Nanobody variants against a cupin domain-containing protein

The target is a cupin domain-containing protein from Alphaproteobacteria. Its site combines several strands and loops with the C-terminal tail.

Target sequence: MTMADEGGGSSTTVLLKATSSWNDLKYTSYPAGQPELTTVRMTIPANSKLNWHKHLMPNTAYIVSGELTIEERDTGRKATYHAGQSLAESVDNVHRGATGKEPVVVIVTYAGVQGQPLSVPVHD

Starting nanobody: EVQLVESGGRLVRTGGSLRLSCAASGFGVSKAFMGWFRQAPGKEREVVAAIQGSDGYTWHADSVKGRFTISRDNAKNTVYLQMNSLKPEDTAVYYCAAVVLDTFEPGSKFYWGQGTQVTVSS

Predicted starting complex, target first:
């Protein structure tokens, strides 16, 4: 993944470069308004499923530890990510994360607008 | 115990105005991320406006921007939605929502009111 270092110099590895989400939904534009970046560190207990939700802005996740499975509600499509991997999450599309026998630590960065909710629950 | 009670929904004519209220108890609205959601028949619930508890910044969905305004009165522990220039497509049940102590993110605990019906006739 990372190129070998020539005696301690810096190196760069691209973890994510995407114009579409993990489930092939094309990004259109960043939301209009005063930009507000939000980065959160989320710890998810083992054997958990988060609630179904969606986002109104592009966001990326980096898996710090554990194994995170993302599921798209309408298709049942899933993808699983391990420590050291990044993913591009969908905009305006209902999904959830789930963990197996290990807890997960994930860092998520949202490219949103001041005052905008970072997620929208899908409630009956 | 946390409770949210909406009021003010009614039948109005196109072009009319309405003000919805959401009275909160069990927490201070100034310390929560508050929002108004709506759900039209056959559609998924959508967020129309939000107000950030910590600094009071407001956000409005493009579909209502310029017509709807979220606000709050901390002394009355109440959040409002002023709805102007109403259109038939604004017809929906309107819900107040809160996330106490956190931002709107996956895993946050959401509290919901029972909803108030707004009907806009042509």
């Amino acid at each position: 993944m990372t190129m070998a270092d020539e005696g301690g110099g810096s190196s760069t590895t691209v973890l994510l470069k995407a114009t579409s989400s993990w489930n092939d939904l094309k990004y259109t534009s960043y939301p209009a308004g005063q930009p507000e970046l939000t980065t959160v560190r989320m710890t998810i207990p083992a054997n958990s499923k988060l609630n179904w939700h969606k986002h109104l802005m592009p966001n990326t996740a980096y898996i710090v530890s554990g194994e995170l499975t993302i599921e798209e509600r309408d298709t049942g499509r899933k993808a699983t990510y391990h420590a050291g991997q990044s993913l591009a999450e969908s905009v305006d599309n209902v999904h959830r994360g789930a963990t197996g026998k290990e807890p997960v630590v994930v860092i998520v960065t949202y490219a949103g607008v001041q005052g905008q909710p970072l997620s929208v629950p899908v409630h009956d | 115990e946390v409770q949210l009670v909406e009021s003010g929904g009614r039948l109005v004519r196109t072009g009319g105005s309405l003000r919805l209220s959401c009275a909160a108890s069990g927490f201070g609205v100034s310390k929560a991320f508050m929002g108004w959601f709506r759900q039209a028949p056959g559609k998924e619930r959508e967020v129309v406006a939000a107000i950030q508890g910590s600094d009071g910044y407001t956000w409005h969905a493009d579909s209502v921007k310029g017509r709807f305004t979220i606000s709050r009165d901390n002394a009355k522990n109440t959040v409002y939605l002023q709805m102007n220039s109403l259109k038939p497509e604004d017809t929906a049940v309107y819900y107040c929502a809160a996330v106490v102590l956190d931002t709107f993110e996956p895993g946050s605990k959401f509290y919901w009111g029972q909803g108030t019906q707004v009907t806009v006739s042509s």

All structures and binding effects here come from computed models of the complex, not from measurement. Numbering runs sequentially along each chain. Mutated residues are the nanobody's, and their contact partners are the target's. Each round is compared with the template, the best design so far, and mutations carry forward only where stated.

1. Isoleucine goes in place of Trp59 in CDR2, and serine in place of Pro106 in CDR3. Trp59 covers target Leu56 and Gly115 to Pro117, while Pro106 meets Met42, His53, His55 and Ser119. The variant is predicted to bind far more weakly. No reliable pose emerges, perhaps because two broad contacts are disturbed at once.

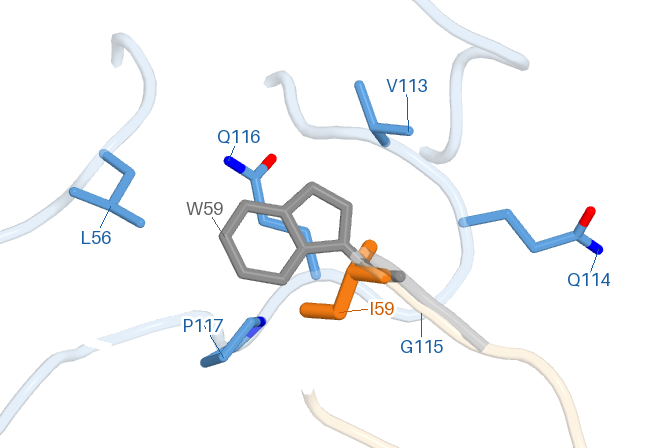
Isoleucine in place of Trp59, overlaid on the template's pose near target Leu56 and Pro117, with the old side chain gray, the new orange and target residues blue. These views use one predicted model apiece and draw its polar contacts as dashes; some don't hold up in repeat predictions, and the text doesn't count them.

2. Arginine goes in place of Gln52 in CDR2, and asparagine in place of Thr103 in CDR3. Gln52 only grazes target Glu36 and Gly115, as Thr103 does Leu118. The pair is predicted to strengthen binding and joins the template. Arg52 forms a salt bridge with Glu36, while Asn103 finds no steady partner. Charge pairing may contribute, though neither mutation is tested alone.

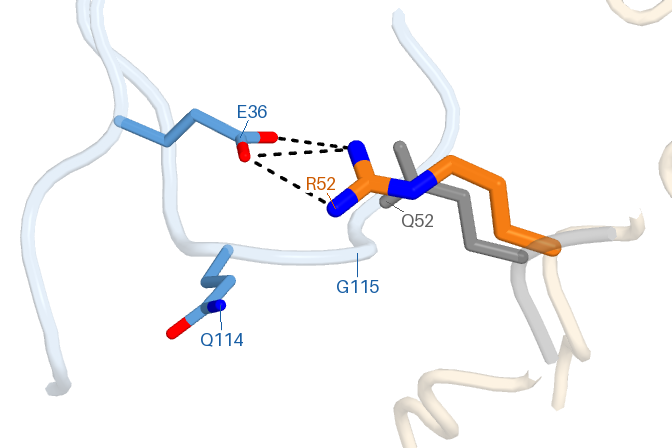
Arginine in place of Gln52, near target Glu36.

3. Tyrosine goes in place of Ala50 in CDR2, and valine in place of Phe104 in CDR3. Both old residues touch target Pro117, and Phe104 also makes backbone hydrogen bonds with Leu118 and Ser119. This is expected to hurt. The pose shifts: Tyr50 hydrogen-bonds to Gln116, Val104 has no lasting contact, and nanobody Arg52 loses its salt bridge. Crowding at 50 or lost bulk at 104 could be responsible.

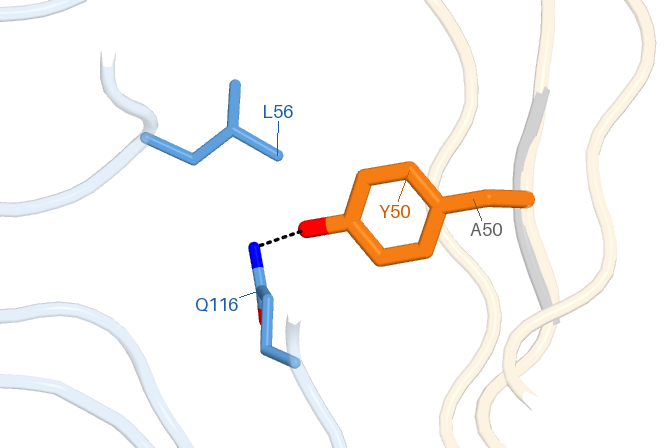
Tyrosine in place of Ala50, near target Leu56 and Gln116, with the template overlaid on the new pose.

4. Tyrosine in place of Ala50, which touches target Pro117, now accompanies threonine in place of Pro106, which touches His53 and Ser119. Together they are predicted to destabilize the complex greatly. Without a dependable pose, the cause stays open.

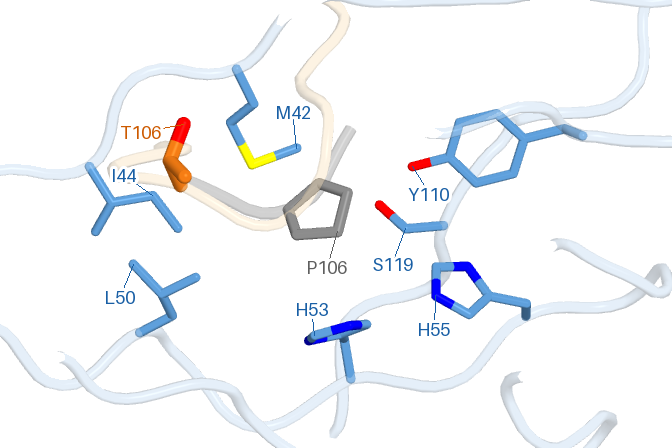
Threonine in place of Pro106, near target Met42, His53 and Ser119.

5. Leucine goes in place of Val100, a CDR3 residue with no steady target contact. The variant is predicted to bind far more tightly and becomes the template. Leu100 also lacks a partner, but nanobody Asn103 now hydrogen-bonds to the target's Gln116 backbone, and both it and framework Val47 reach Pro117. The effect is probably indirect, through the shape of CDR3.

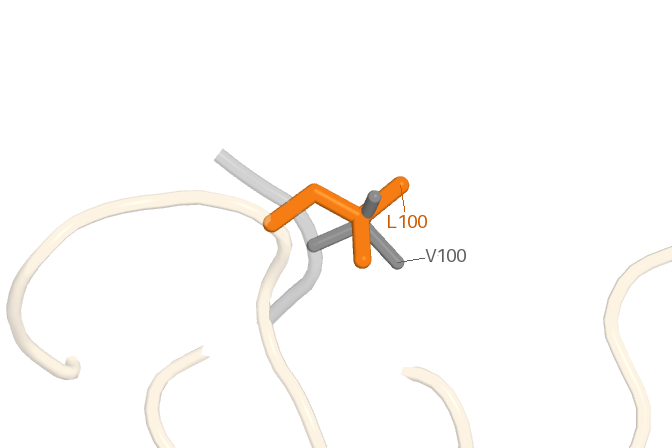
Leucine in place of Val100, with no target residue close enough to show.

6. Leucine goes in place of Asn103, which hydrogen-bonds to the backbone of target Gln116 and Leu118 and rests against Pro117 and Leu118. The mutation is predicted to weaken binding. Leu103 holds no steady contact, probably because its side chain, though similar in size, cannot hydrogen-bond.

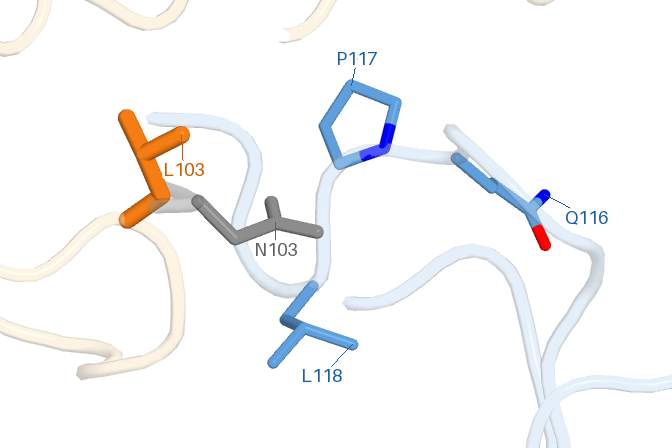
Leucine in place of Asn103, beside target Gln116 to Leu118.

7. Asparagine goes in place of Arg52, the partner of target Glu36, and leucine in place of Trp59, which covers Leu56 and Gly115 to Pro117. The variant is predicted to bind much worse. It cannot be placed reliably, and losing the charge, the large ring or both may be why.

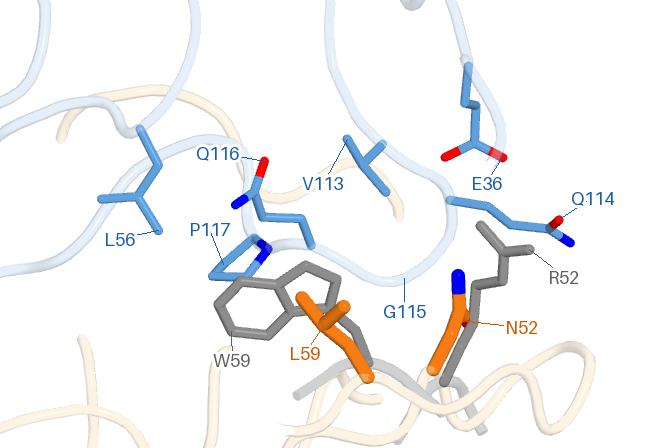
Asparagine in place of Arg52 and leucine in place of Trp59, near target Glu36 and Leu56.

8. Leucine goes in place of CDR2's Tyr57, which hydrogen-bonds to target Gln114, and tyrosine in place of Phe104, which contacts Pro117 and Ser119. The pair is expected to hurt badly. Leu57 lies against Gln114 and Gly115, and Tyr104 against Pro117 and Leu118, but hydrogen bonds vanish at both positions and at nanobody Asn103. Packing apparently cannot replace them.

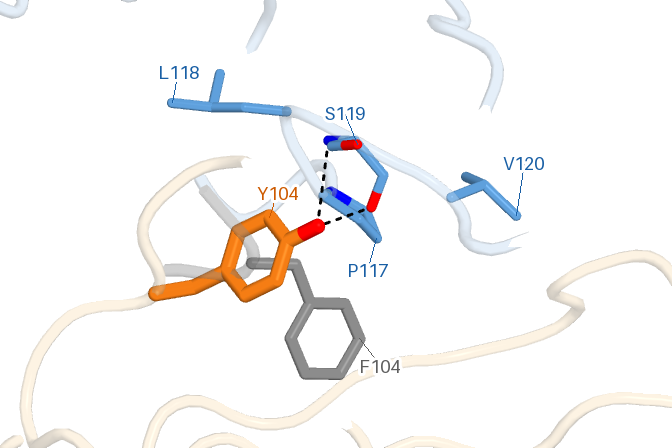
Tyrosine in place of Phe104, beside target Pro117 to Val120.

9. Serine goes in place of Asn103 and arginine in place of Phe104, neighbors that together hold target Gln116 to Ser119. This is predicted to weaken binding severely. No trustworthy pose results, possibly because the loop's grip on the tail is disrupted.

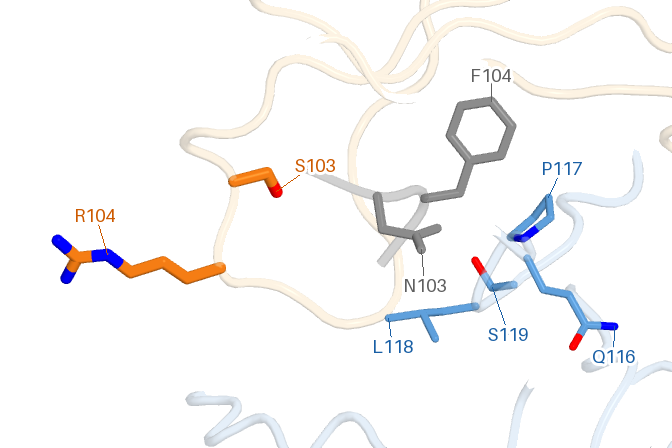
Serine in place of Asn103 and arginine in place of Phe104, overlaid on the template's pose beside target Gln116 to Ser119.

10. Phenylalanine goes in place of Pro106, which sits against target Met42, His53 and Ser119. The variant is predicted to bind far more weakly. The new ring reaches Leu50 and His55 but leaves Ser119, and nanobody Asn103 loses both hydrogen bonds. Accommodating the bulk probably pulls CDR3 off the tail.

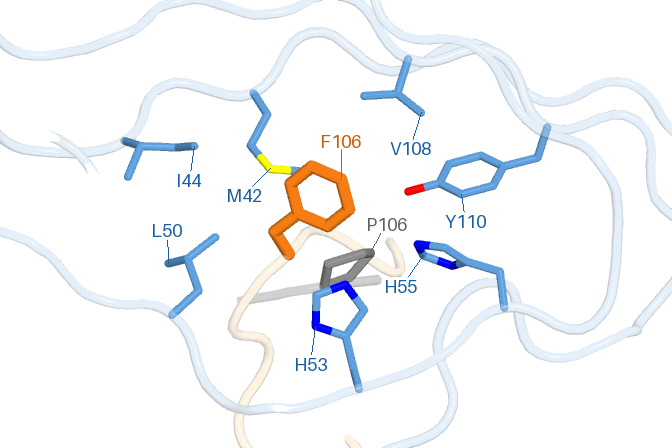
Phenylalanine in place of Pro106, near target Met42, Leu50, His53 and His55.

11. Alanine goes in place of Pro106, against the same three target residues. It is predicted to destabilize the complex. Ala106 only brushes Met42 and Ser119, and nanobody Phe104 loses one hydrogen bond to Ser119. Proline likely supplies both a close fit and backbone rigidity.

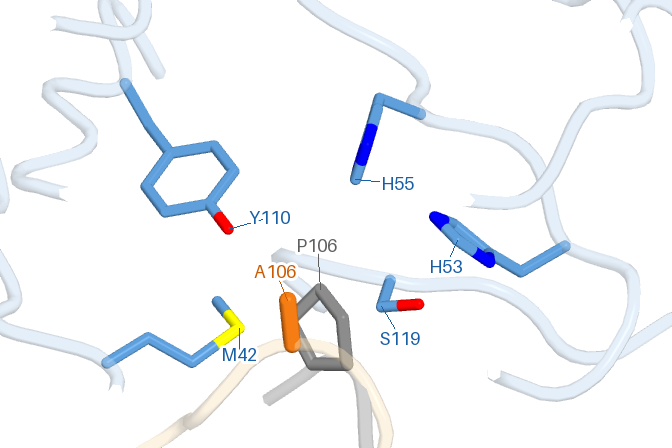
Alanine in place of Pro106, near target Met42 and Ser119.

12. Tyrosine goes in place of CDR1's Phe33, which touches target Pro117, and threonine in place of Asn103, which bonds to the tail's backbone. The variant is predicted to bind much worse. Tyr33 hydrogen-bonds to the backbone of Gly115 and Gln116, but Thr103 has no steady contact and nanobody Phe104 loses its backbone pairing with Ser119. The new bonds seem not to offset those lost.

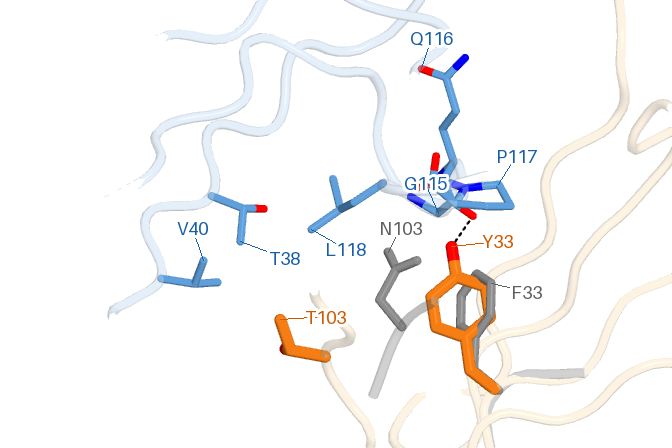
Tyrosine in place of Phe33 and threonine in place of Asn103, near target Gly115 to Leu118.

13. Threonine in place of Asn103 comes with tryptophan in place of Phe104, altering the pair that holds target Gln116 to Ser119. This is expected to hurt. Trp104 keeps the Pro117 contact and backbone pairing with Ser119, whereas Thr103 merely skims Leu118. The missing amide may matter, though the two effects are not separated.

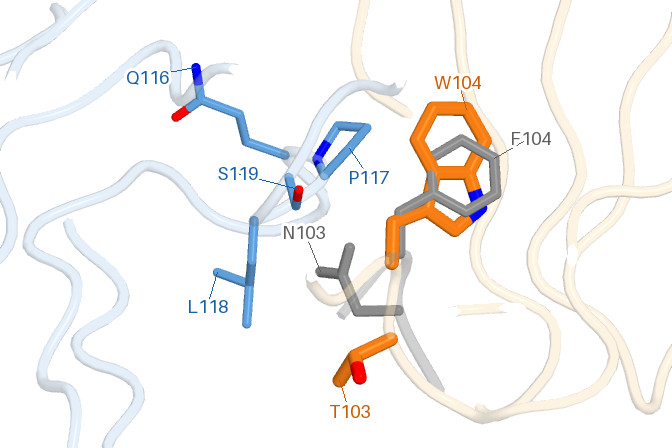
Threonine in place of Asn103 and tryptophan in place of Phe104, beside target Gln116 to Ser119.

14. Alanine goes in place of Tyr57, which hydrogen-bonds to target Gln114, and tyrosine in place of CDR3's Glu105, which hardly reaches Val40, Leu118 and Ser119. The pair is predicted to stabilize the complex and enters the template. Ala57 still touches Gln114, and Tyr105 settles against Val40, Tyr110 and Leu118. A ring plausibly suits this largely nonpolar patch better than a charge, though either mutation could contribute.

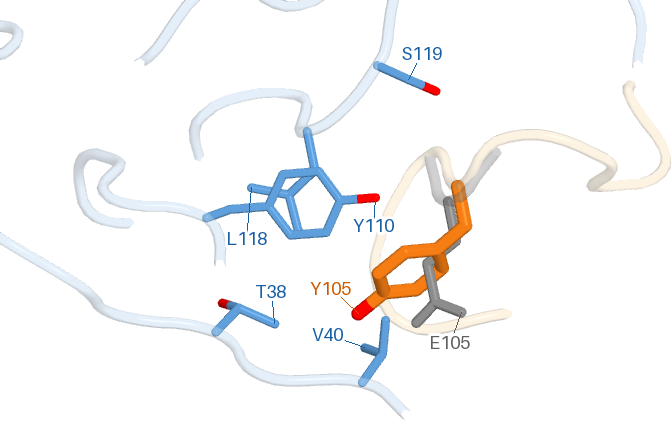
Tyrosine in place of Glu105, near target Val40, Tyr110 and Leu118.

15. Asparagine goes in place of Phe104, which rests on target Pro117 and pairs with the Ser119 backbone. The variant is predicted to bind worse. Asn104 keeps that pairing but leaves Pro117, suggesting that the ring's nonpolar contact matters in its own right.

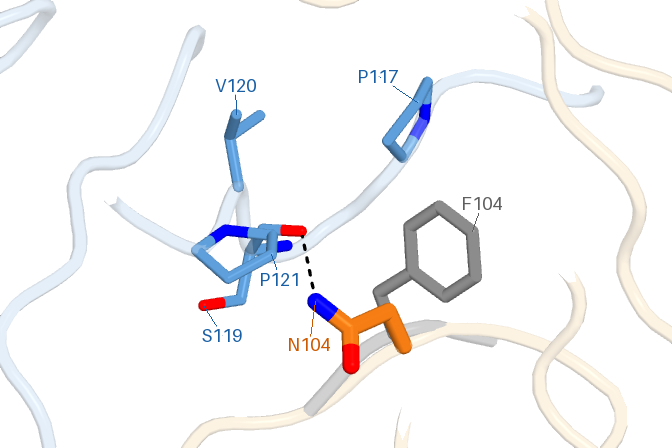
Asparagine in place of Phe104, near target Pro117 and Ser119.

16. Methionine goes in place of Phe110, a CDR3 residue lying against target Pro121. Predicted binding is about the same, and the template stays. Met110 keeps that contact, so another nonpolar side chain seems adequate. Nanobody Gly107 gains a hydrogen bond to Asn51, while Phe104 loses one to Ser119.

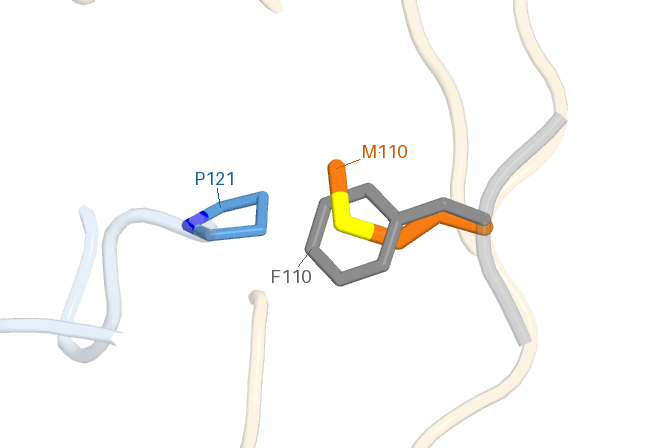
Methionine in place of Phe110, beside target Pro121.

17. Serine goes in place of Tyr105, which covers target Val40, Tyr110 and Leu118, and glutamine in place of Pro106, which meets Met42, His53 and Ser119. This is predicted to weaken binding greatly. Gln106 reaches Leu50 and hydrogen-bonds to Tyr110, but Ser105 makes little contact and several tail contacts disappear. Lost packing and a looser loop are plausible causes.

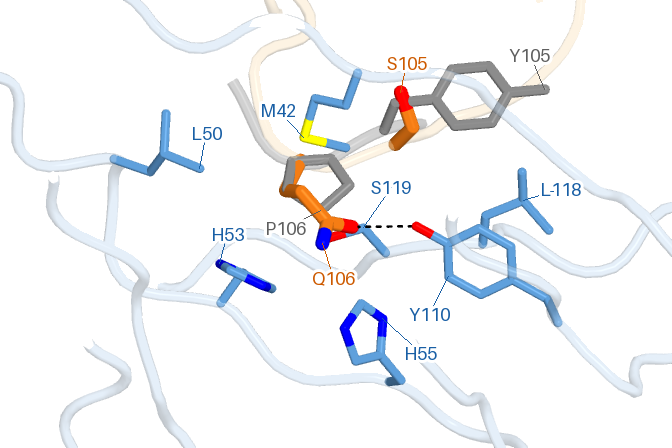
Serine in place of Tyr105 and glutamine in place of Pro106, near target Met42, Tyr110 and Leu118.

18. Tryptophan goes in place of Asn103, which bonds to the backbone of target Gln116 and Leu118. The variant is predicted to bind far more weakly. Trp103 touches Val40 instead, and nanobody Phe33, Val47 and Phe104 each lose a tail contact. The large ring probably cannot fit where the amide does.

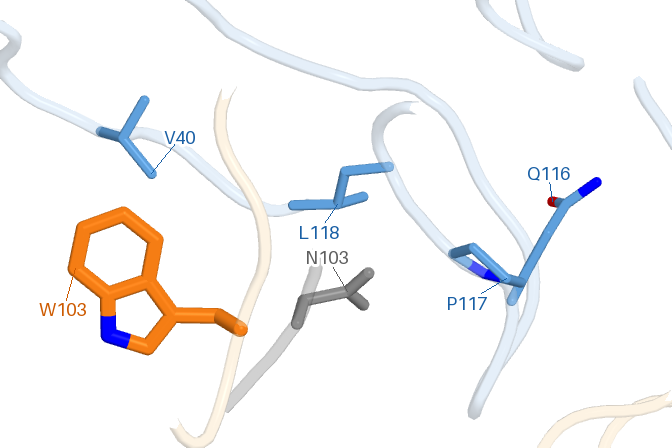
Tryptophan in place of Asn103, near target Val40 and Gln116 to Leu118.

The best design is the template from round 14, carrying Arg52, Ala57, Leu100, Asn103 and Tyr105. It has a confidently modelled interface and is predicted to bind far better than the start.

Final nanobody: EVQLVESGGRLVRTGGSLRLSCAASGFGVSKAFMGWFRQAPGKEREVVAAIRGSDGATWHADSVKGRFTISRDNAKNTVYLQMNSLKPEDTAVYYCAAVLLDNFYPGSKFYWGQGTQVTVSS

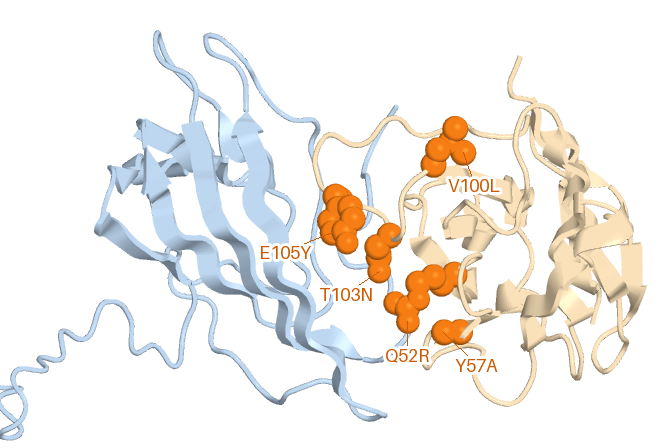
The final complex, with the target pale blue, the nanobody pale orange and side chains that differ from the start as orange spheres.

The predictions favor a binder that grips the target's tail. Nanobody Phe33, Val47, Ala50, Trp59 and Phe104 surround target Pro117 with nonpolar surface, while Phe37, Phe110 and Trp112 meet target Pro121, with methionine tolerated at 110. In CDR3, they favor a small amide at 103 to bond with the tail's backbone, phenylalanine at 104, proline at 106 and leucine at 100, apparently as indirect support. A positive charge at 52 facing target Glu36 and an aromatic ring at 105 also look favorable, although each is tested only alongside another mutation. The models argue against resizing Pro106, replacing Asn103 or removing the Phe104 ring and, on paired evidence alone, against shrinking Trp59 or enlarging Ala50. They disfavor new contacts that come at the cost of Asn103's hydrogen bonds to the tail.